The target is a putative gamma-glutamylcyclotransferase from Euphyllophyta.

Target sequence: MSLKVNCGDTHNVFVYGSLLADEVVHVLLKRVPSTAPATLQHYHRFKIKDRVYPTILPVQNKKVTGRVLLDISGVELDILDEFEDVEYTRRDVEVSLMQNSEKLRVHAYVWSNPNDPNLYGEWDFEFTRMISSR

Starting minibinder sequence: QSYKEILEILKEEIKKMKEKDLPRLFMIASQAQREADDPEEKEFLSELMEFIVPQMIKLRKERRAASSSSQ

Predicted starting complex, target first:
């Protein structure tokens, strides 16, 4: 499948938490879009007290590894906005694609409260697997 | 006992759950679906997840409507 860019009609979304799981994406969008692994510089992926899902905020000299969901329609973006709700704010960010180091401007869901005391530590995918396997 | 019977029971329990508990259930179902080998189990878990999402959205909308009435 070739990547087809139509800047007027499609969106690209960097994801770093629950949407790393194809089964979650499929439940929401009824398809799994093409993806590309990517890194977001100067952000940190936090745990959220009493939540199993993470968030991100800008933090100097940190990075977040995740993936870009490619060629998301406006309708699909509205679905993702509703799923992320008001706890997250959609921001434009720049990521580096891991395959070729290409820079790409994408949407990302960033925590809406930059001073939230419930954010702590570092979230990783292995933490979620340990909880599920119990 | 079939997955269809279990699913209907779980749907009734999910309707009673508080908004804050649904994301945990959703993530547990997601991981279980990823790890399952049985196609019937995978379909059951997919249907469960598909039921949870609208319930979460419904409860969020109800919470926001209640908050906006104070203005």
């Amino acid at each position: 499948m070739s990547l087809k860019v139509n800047c007027g009609d499609t969106h690209n979304v960097f994801v770093y938490g629950s949407l790393l799981a194809d089964e979650v994406v499929h439940v929401l969008l009824k398809r799994v879009p093409s993806t590309a692994p990517a890194t977001l510089q100067h952000y940190h992926r936090f745990k959220i007290k009493d939540r199993v899902y993470p968030t991100i905020l800008p933090v100097q000299n940190k990075k977040v590894t995740g993936r870009v969901l490619l060629d998301i329609s406006g309708v699909e973006l509205d679905i993702l906005d509703e799923f992320e709700d008001v706890e997250y704010t959609r921001r434009d960010v720049e990521v580096s694609l891991m395959q070729n180091s290409e820079k790409l401007r994408v949407h990302a869901y960033v925590w809406s409260n930059p001073n939230d005391p419930n954010l702590y530590g570092e979230w990783d995918f292995e933490f979620t697997r340990m909880i599920s396997s119990r | 006992q079939s997955y269809k019977e279990i699913l209907e029971i779980l749907k009734e329990e999910i309707k009673k759950m508080k908004e804050k508990d649904l994301p945990r259930l959703f993530m547990i179902a997601s991981q279980a679906q990823r790890e399952a080998d049985d196609p019937e189990e995978k379909e059951f878990l997919s249907e469960l997840m598909e039921f949870i999402v609208p319930q979460m959205i419904k409860l969020r909308k109800e919470r926001r409507a209640a908050s906006s009435s104070s203005q």

Every structure and outcome here is a computed prediction, not an experimental measurement.

## Step 1: Position 63

Problem: What happens when the binder's Arg63, in helix 3, changes to Leu?

Solution: Predicted affinity is about the same, so the starting design remains the incumbent, the best so far. Arg63 only grazes the target's Asp85, and leucine finds no steady partner, so there seems little to lose here.

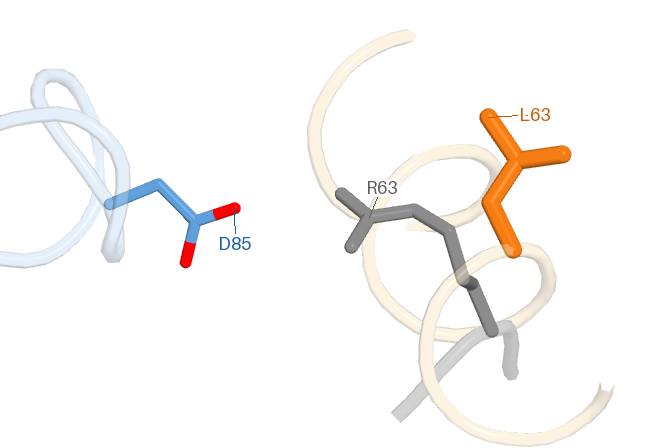
Arg63 to Leu beside target Asp85, with the old side chain gray, the new one orange and target residues blue. In every panel, a dashed line is a polar contact in that particular model; the text counts only contacts that most of the models share.

## Step 2: Positions 31, 57 and 60

Problem: How does the binder fare with Gln31 to Gly, Ile57 to Gly and Arg60 to Lys?

Solution: It is predicted to bind worse, and the incumbent stays. Gln31 in helix 2 originally rests against target Arg129. In helix 3, Ile57 meets target Glu82, while Arg60 lies against target Asp85 and hydrogen-bonds to the Phe83 backbone. The variant cannot be placed reliably. Glycine removes side-chain packing and lysine offers fewer hydrogen-bonding options than arginine, so either might contribute.

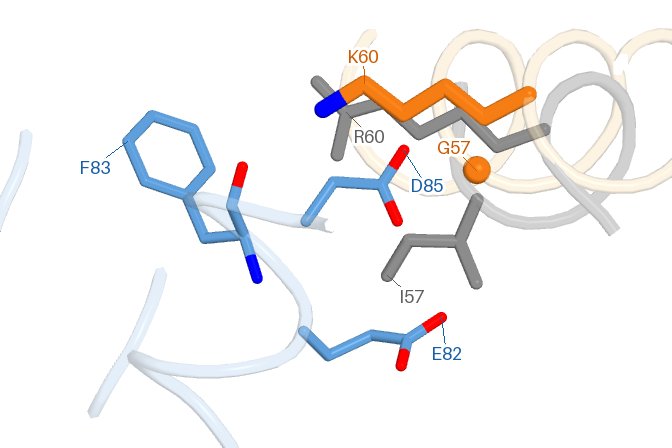
Arg60 to Lys and Ile57 to Gly, with target Glu82, Phe83 and Asp85.

## Step 3: Position 49

Problem: What does Met49 to Gln do in the binder's helix 3?

Solution: Predicted affinity falls sharply, and the substitution is dropped. Met49 nestles against target Glu23, Val24 and Val27, whereas the variant has no dependable binding pose. Glutamine is similar in length, but its polar amide probably suits those greasy valines poorly.

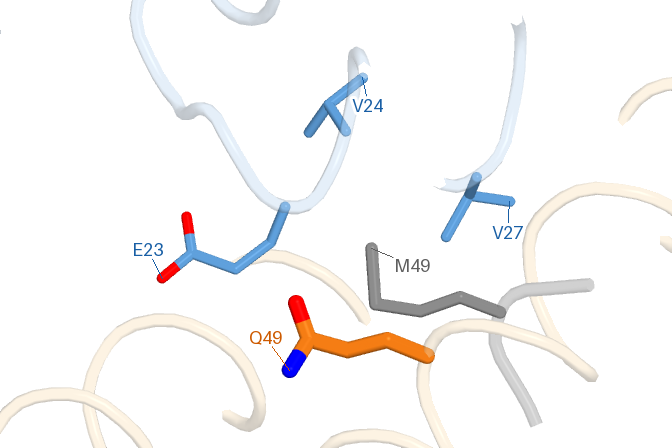
Met49 to Gln, with target Glu23, Val24 and Val27.

## Step 4: Positions 23 and 60

Problem: What follows from pairing Pro23 to Val with Arg60 to Leu in the binder?

Solution: The pair is far inferior by the score and is discarded. Pro23, in helix 2, normally sits against target Tyr53, and the variant's contacts are uncertain. Leucine's side chain cannot replace arginine's hydrogen bond to the target's Phe83 backbone, though losing the proline may matter too.

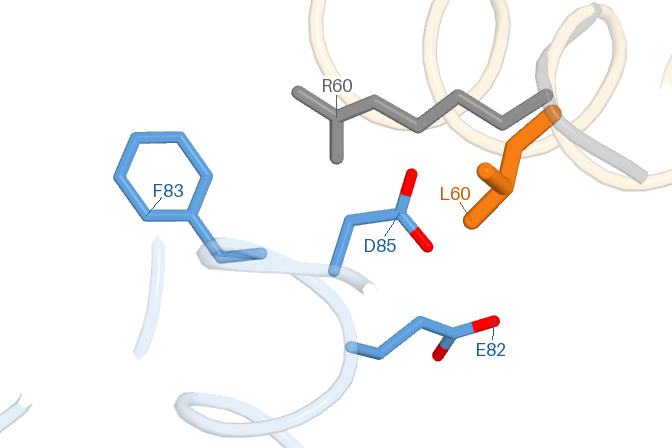
Arg60 to Leu, with the variant laid onto the earlier pose, near target Glu82, Phe83 and Asp85.

## Step 5: Position 31

Problem: What does the binder's Gln31 to Gly do alone?

Solution: It is predicted to be harmless, but does not displace the incumbent. Packing against target Arg129 gives way to a faint touch on Glu23. This suggests that the loss in step 2 owes more to position 57, position 60 or the combination.

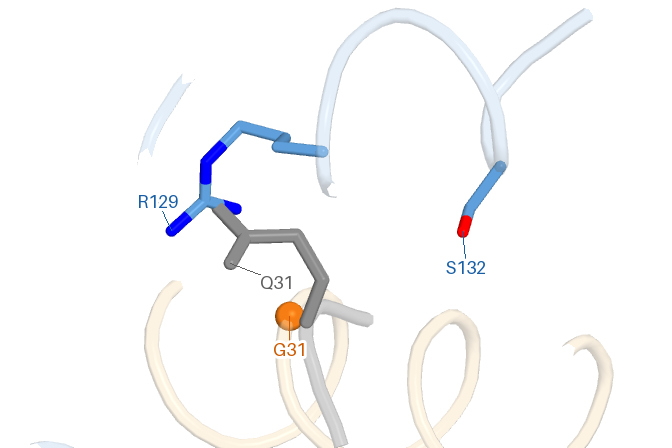
Gln31 to Gly, with target Arg129 and Ser132.

## Step 6: Positions 26, 49 and 50

Problem: How does the binder respond to Phe26 to Ile, Met49 to Phe and Glu50 to Tyr?

Solution: Predicted affinity decreases, and none is kept. Phe26, in helix 2, and Met49 both cover target Val24, while Glu50 touches target Val27 and forms a salt bridge with Lys30. No trustworthy pose emerges afterward. Reshaped hydrophobic packing and the missing negative charge are both plausible causes.

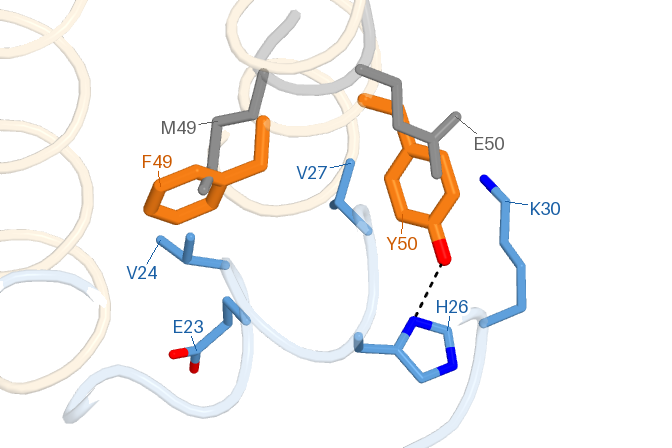
Met49 to Phe and Glu50 to Tyr, with target Glu23, Val24, His26, Val27 and Lys30.

## Step 7: Positions 26, 34 and 49

Problem: What about Phe26 to Met, Arg34 to His and Met49 to Tyr in the binder?

Solution: This variant is predicted to bind worse, so the incumbent holds. Arg34, in helix 2, leans on target Glu23, next to the valine that Phe26 and Met49 cover. The new contacts are unresolved. A rigid tyrosine may fit poorly where methionine can bend, but its effect is not isolated.

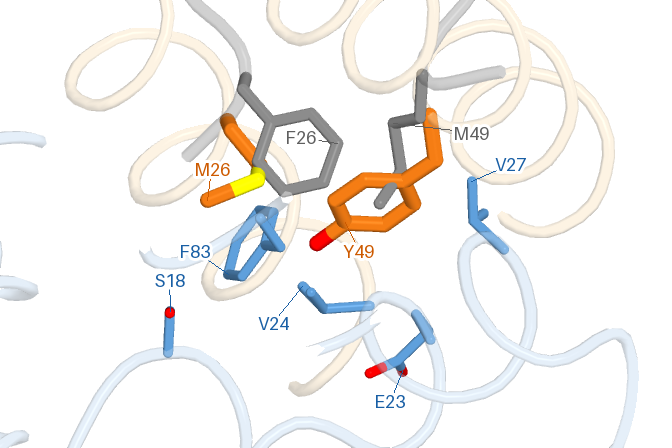
Met49 to Tyr and Phe26 to Met, with target Ser18, Glu23, Val24, Val27 and Phe83.

## Step 8: Positions 24 and 49

Problem: What if the binder takes Arg24 to Tyr and Met49 to Phe?

Solution: Predicted affinity drops steeply, and both are set aside. Arg24, in helix 2, lies against target Val52 in the incumbent, but neither new ring can be located with confidence. Met49 is a reasonable suspect, since each variant that replaces it has lost ground.

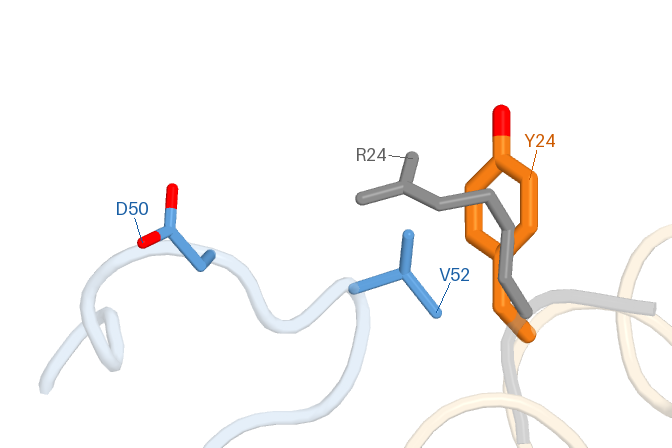
Arg24 to Tyr, with target Asp50 and Val52.

## Step 9: Position 26

Problem: What is the effect of the binder's Phe26 to Val alone?

Solution: It is predicted to be harmful, so Phe26 stays. The ring presses against target Val24, and without it the binder's placement becomes uncertain. Valine may be too short to fill that space, and its branched shape is also less favorable in a helix.

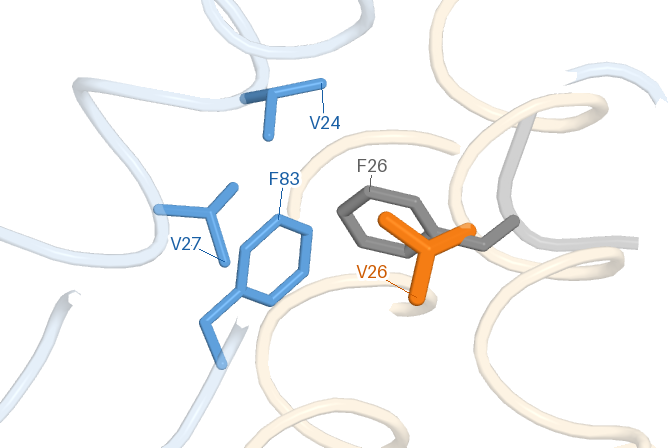
Phe26 to Val, with target Val24, Val27 and Phe83.

## Step 10: Position 64

Problem: How does Arg64 to His play out in the binder's helix 3?

Solution: Predicted affinity holds roughly level, and the incumbent is unchanged. Histidine keeps arginine's packing against target Val86 but gives up the salt bridge to Asp85. That charge pair therefore appears dispensable.

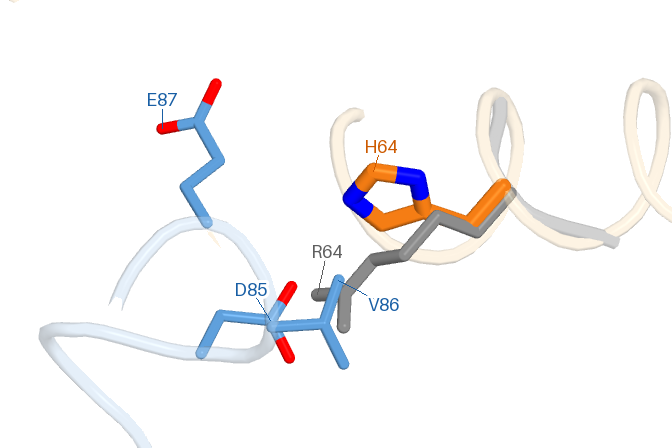
Arg64 to His, with the old binder laid onto the new pose, near target Asp85, Val86 and Glu87.

## Step 11: Positions 26, 34 and 64

Problem: What comes of Phe26 to Trp, Arg34 to Leu and Arg64 to Tyr in the binder?

Solution: The trio is predicted to bind far worse and is rejected. The original residues meet target Val24, Glu23 and the Asp85 loop, respectively, and no reliable arrangement replaces theirs. Tryptophan may be too bulky for a site that suits phenylalanine, although the other substitutions could share the blame.

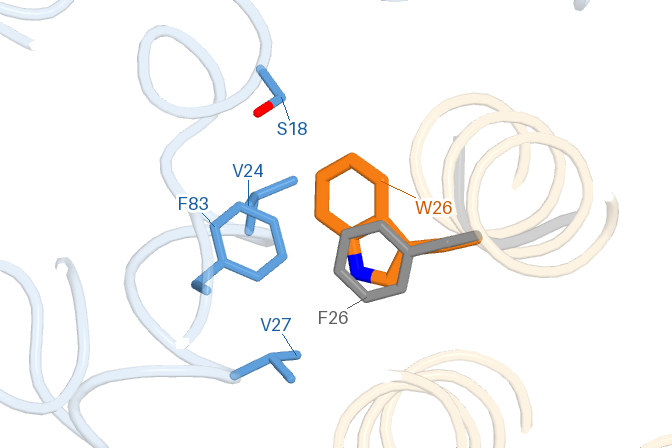
Phe26 to Trp, with the variant laid onto the earlier pose, near target Ser18, Val24, Val27 and Phe83.

## Step 12: Position 46

Problem: What does Ser46 to Tyr do in the binder's helix 3?

Solution: Predicted affinity rises sharply, making this the new incumbent. Serine scarcely reaches target Val27, whereas tyrosine lies against both His26 and Val27 and hydrogen-bonds to His26. Elsewhere, binder Ile28 gains contact with target Ser132. The ring probably covers surface that serine leaves unused, while its hydroxyl suits the polar neighbors.

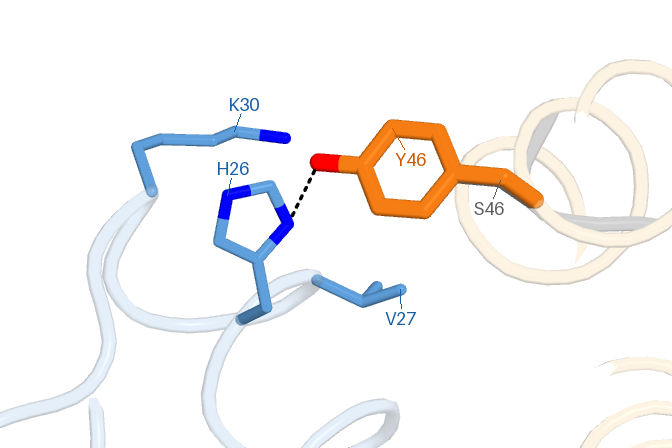
Ser46 to Tyr, with target His26, Val27 and Lys30.

## Step 13: Positions 24 and 28

Problem: With Tyr46 in place, how do Arg24 to Pro and Ile28 to Lys affect the binder?

Solution: The pair is about neutral by the score and is not adopted. Proline keeps Arg24's contact with target Val52 but not with Ile131, and lysine loses Ile28's contact with target Ser132. These helix 2 contacts near the target's C-terminus seem to contribute little.

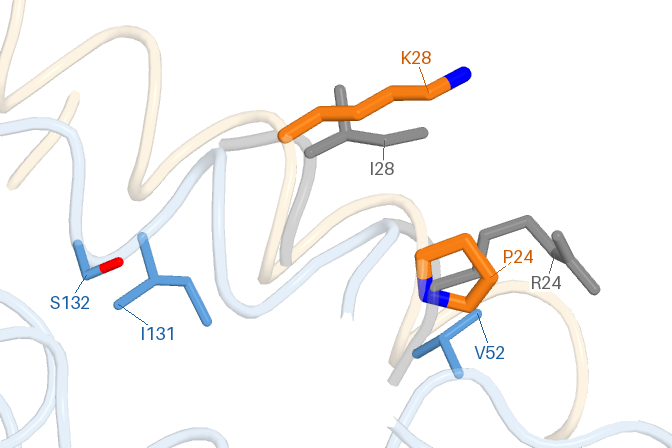
Arg24 to Pro and Ile28 to Lys, with target Val52, Ile131 and Ser132.

## Step 14: Positions 28 and 57

Problem: What happens with Ile28 to Gln and Ile57 to Lys in the binder?

Solution: Predicted affinity hardly moves, and the incumbent stands. Gln28 lets go of target Ser132. Lys57 keeps the packing against target Glu82 and adds a salt bridge, but binder Lys61 loses its own bridge to that residue. Binder Arg60 gains a hydrogen bond to the Glu82 backbone and a salt bridge with target Asp85, while binder Glu19 brings a like charge near Asp85. The gains and costs may simply cancel.

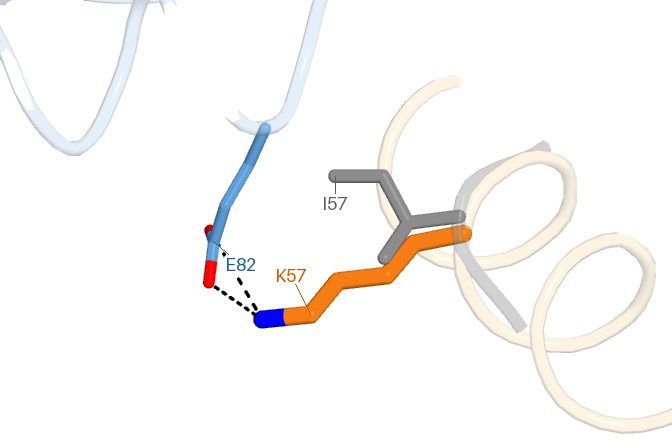
Ile57 to Lys, with target Glu82.

## Step 15: Positions 34 and 60

Problem: How does the binder fare with Arg34 to Gln and Arg60 to Trp?

Solution: Predicted affinity decreases greatly, so neither is retained. In the incumbent, Arg34 touches target Phe125 and forms a salt bridge with Glu23, while Arg60 engages target Phe83 and Asp85. The variant's pose is unclear. Removing positive charge beside these acidic residues could hurt, as could tryptophan's bulk.

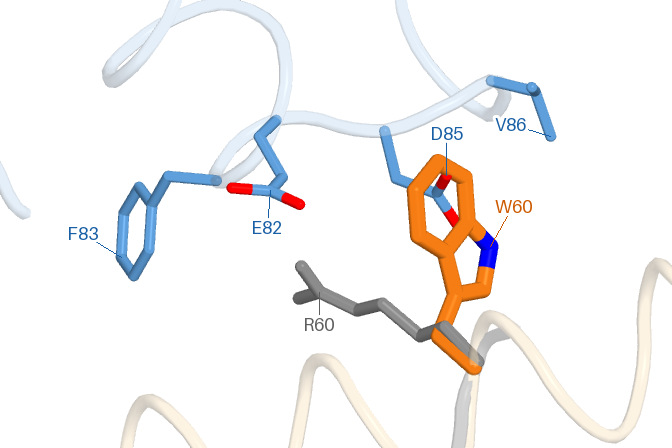
Arg60 to Trp, with the variant laid onto the earlier pose, near target Glu82, Phe83, Asp85 and Val86.

## Step 16: Position 30

Problem: What does Ser30 to Asn do in the binder's helix 2?

Solution: It is predicted to be very harmful and is dropped. Serine sits against target Glu23 and hydrogen-bonds to it, while asparagine merely brushes target Val24. Binder Arg24 and Ile28 lose their packing against target Val52 and Ser132, and binder Arg34 loses its salt bridge to Glu23. Such widespread change suggests that the larger side chain pushes helix 2 out of position.

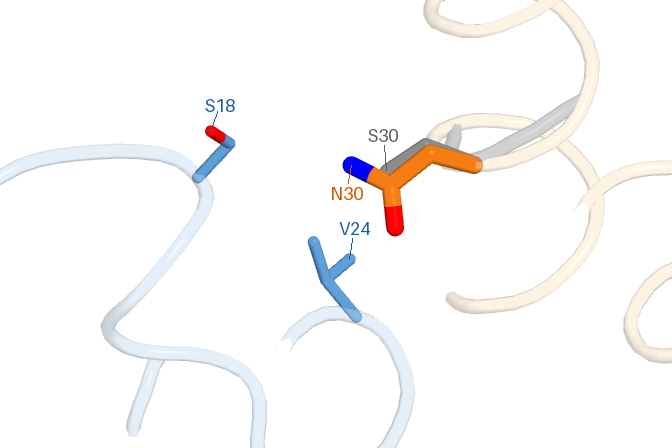
Ser30 to Asn, with the old binder laid onto the new pose, near target Ser18 and Val24.

## Step 17: Positions 30 and 32

Problem: What follows from Ser30 to Ala and Ala32 to His in the binder?

Solution: Predicted affinity increases, and both enter the incumbent. Ala30 trades the hydrogen bond to target Glu23 for packing against Phe127. Binder Met27 gains contact with target Val24, Phe127 and Met130, while binder Ile28 leaves Ser132. Position 32 has no steady target contact before or after, though its role is not tested separately. Taken with step 16, this suggests that small size matters more than hydrogen bonding at position 30.

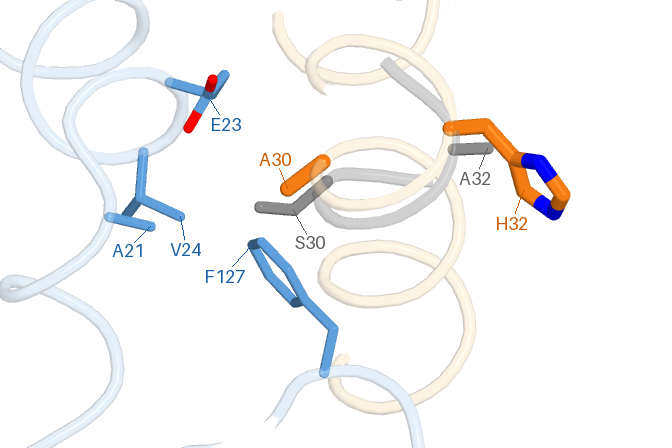
Ser30 to Ala and Ala32 to His, with target Ala21, Glu23, Val24 and Phe127.

## Step 18: Positions 24, 34 and 50

Problem: How does the binder respond to Arg24 to Ala, Arg34 to His and Glu50 to Asp?

Solution: It is predicted to bind better, and all three carry forward. Ala24 only skims target Val52 and lacks arginine's hydrogen bond to the Ile131 backbone. His34 replaces the salt bridge to target Glu23 with a hydrogen bond and, like binder Ala30, no longer meets target Phe127. Asp50 keeps the salt bridge with target Lys30 and packs against Val27, while binder Tyr46 gains a hydrogen bond to Lys30. The shorter acid may help organize that corner, but no single substitution can be credited.

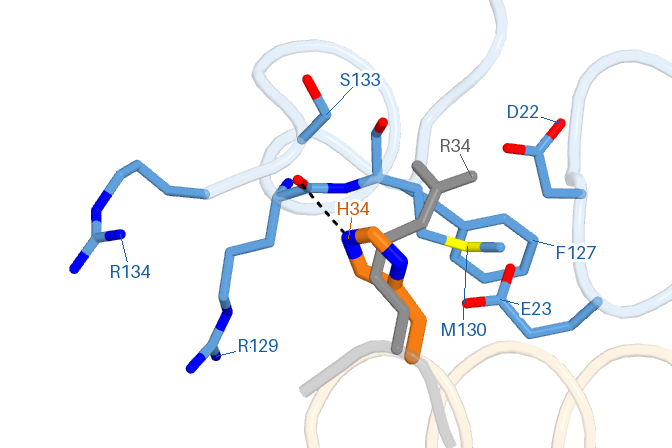
Arg34 to His, with nearby target residues including Asp22, Glu23, Phe127 and Met130.

## What this target wants

The best design comes from step 18 and is predicted to bind far better than the start, with a confidently modelled interface. It carries Arg24 to Ala, Ser30 to Ala, Ala32 to His, Arg34 to His, Ser46 to Tyr and Glu50 to Asp.

Final sequence: QSYKEILEILKEEIKKMKEKDLPALFMIAAQHQHEADDPEEKEFLYELMDFIVPQMIKLRKERRAASSSSQ

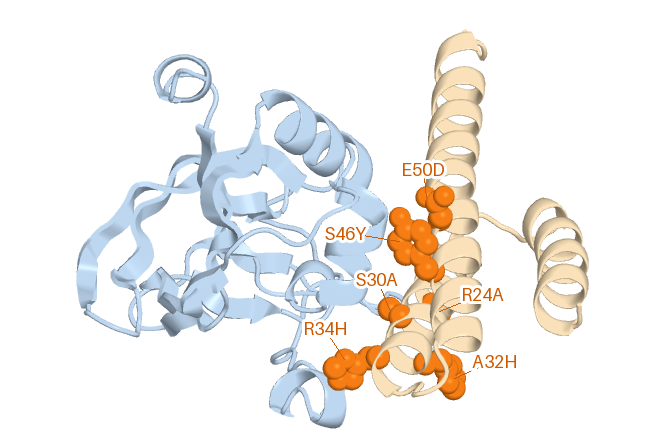
The final complex, with the target pale blue, the binder pale orange and side chains that differ from the start as orange spheres.

The predictions favor a well-fitted hydrophobic center, with binder Phe26, Met27, Met49 and Val53 covering the target's Val24, Val27 and Leu28. Valine at 26 and glutamine at 49 each lower predicted affinity alone, and other replacements there appear only in losing combinations. Beside this center, the models prefer a small residue at binder position 30, where asparagine is costly, and tyrosine at 46, the clearest single gain.

Around the rim, the favored design pairs His34 with target Glu23, an acid at 50 with target Lys30, and Arg60 with target Asp85 and the backbone of Glu82 and Phe83. Every variant replacing Arg60 is predicted to bind worse, although none changes it alone. Binder positions 24, 28, 31, 63 and 64 look more forgiving. Overall, the predictions favor preserving the hydrophobic center and Arg60, avoiding bulk at position 30, and extending the interface with tyrosine over the target's His26 and Val27.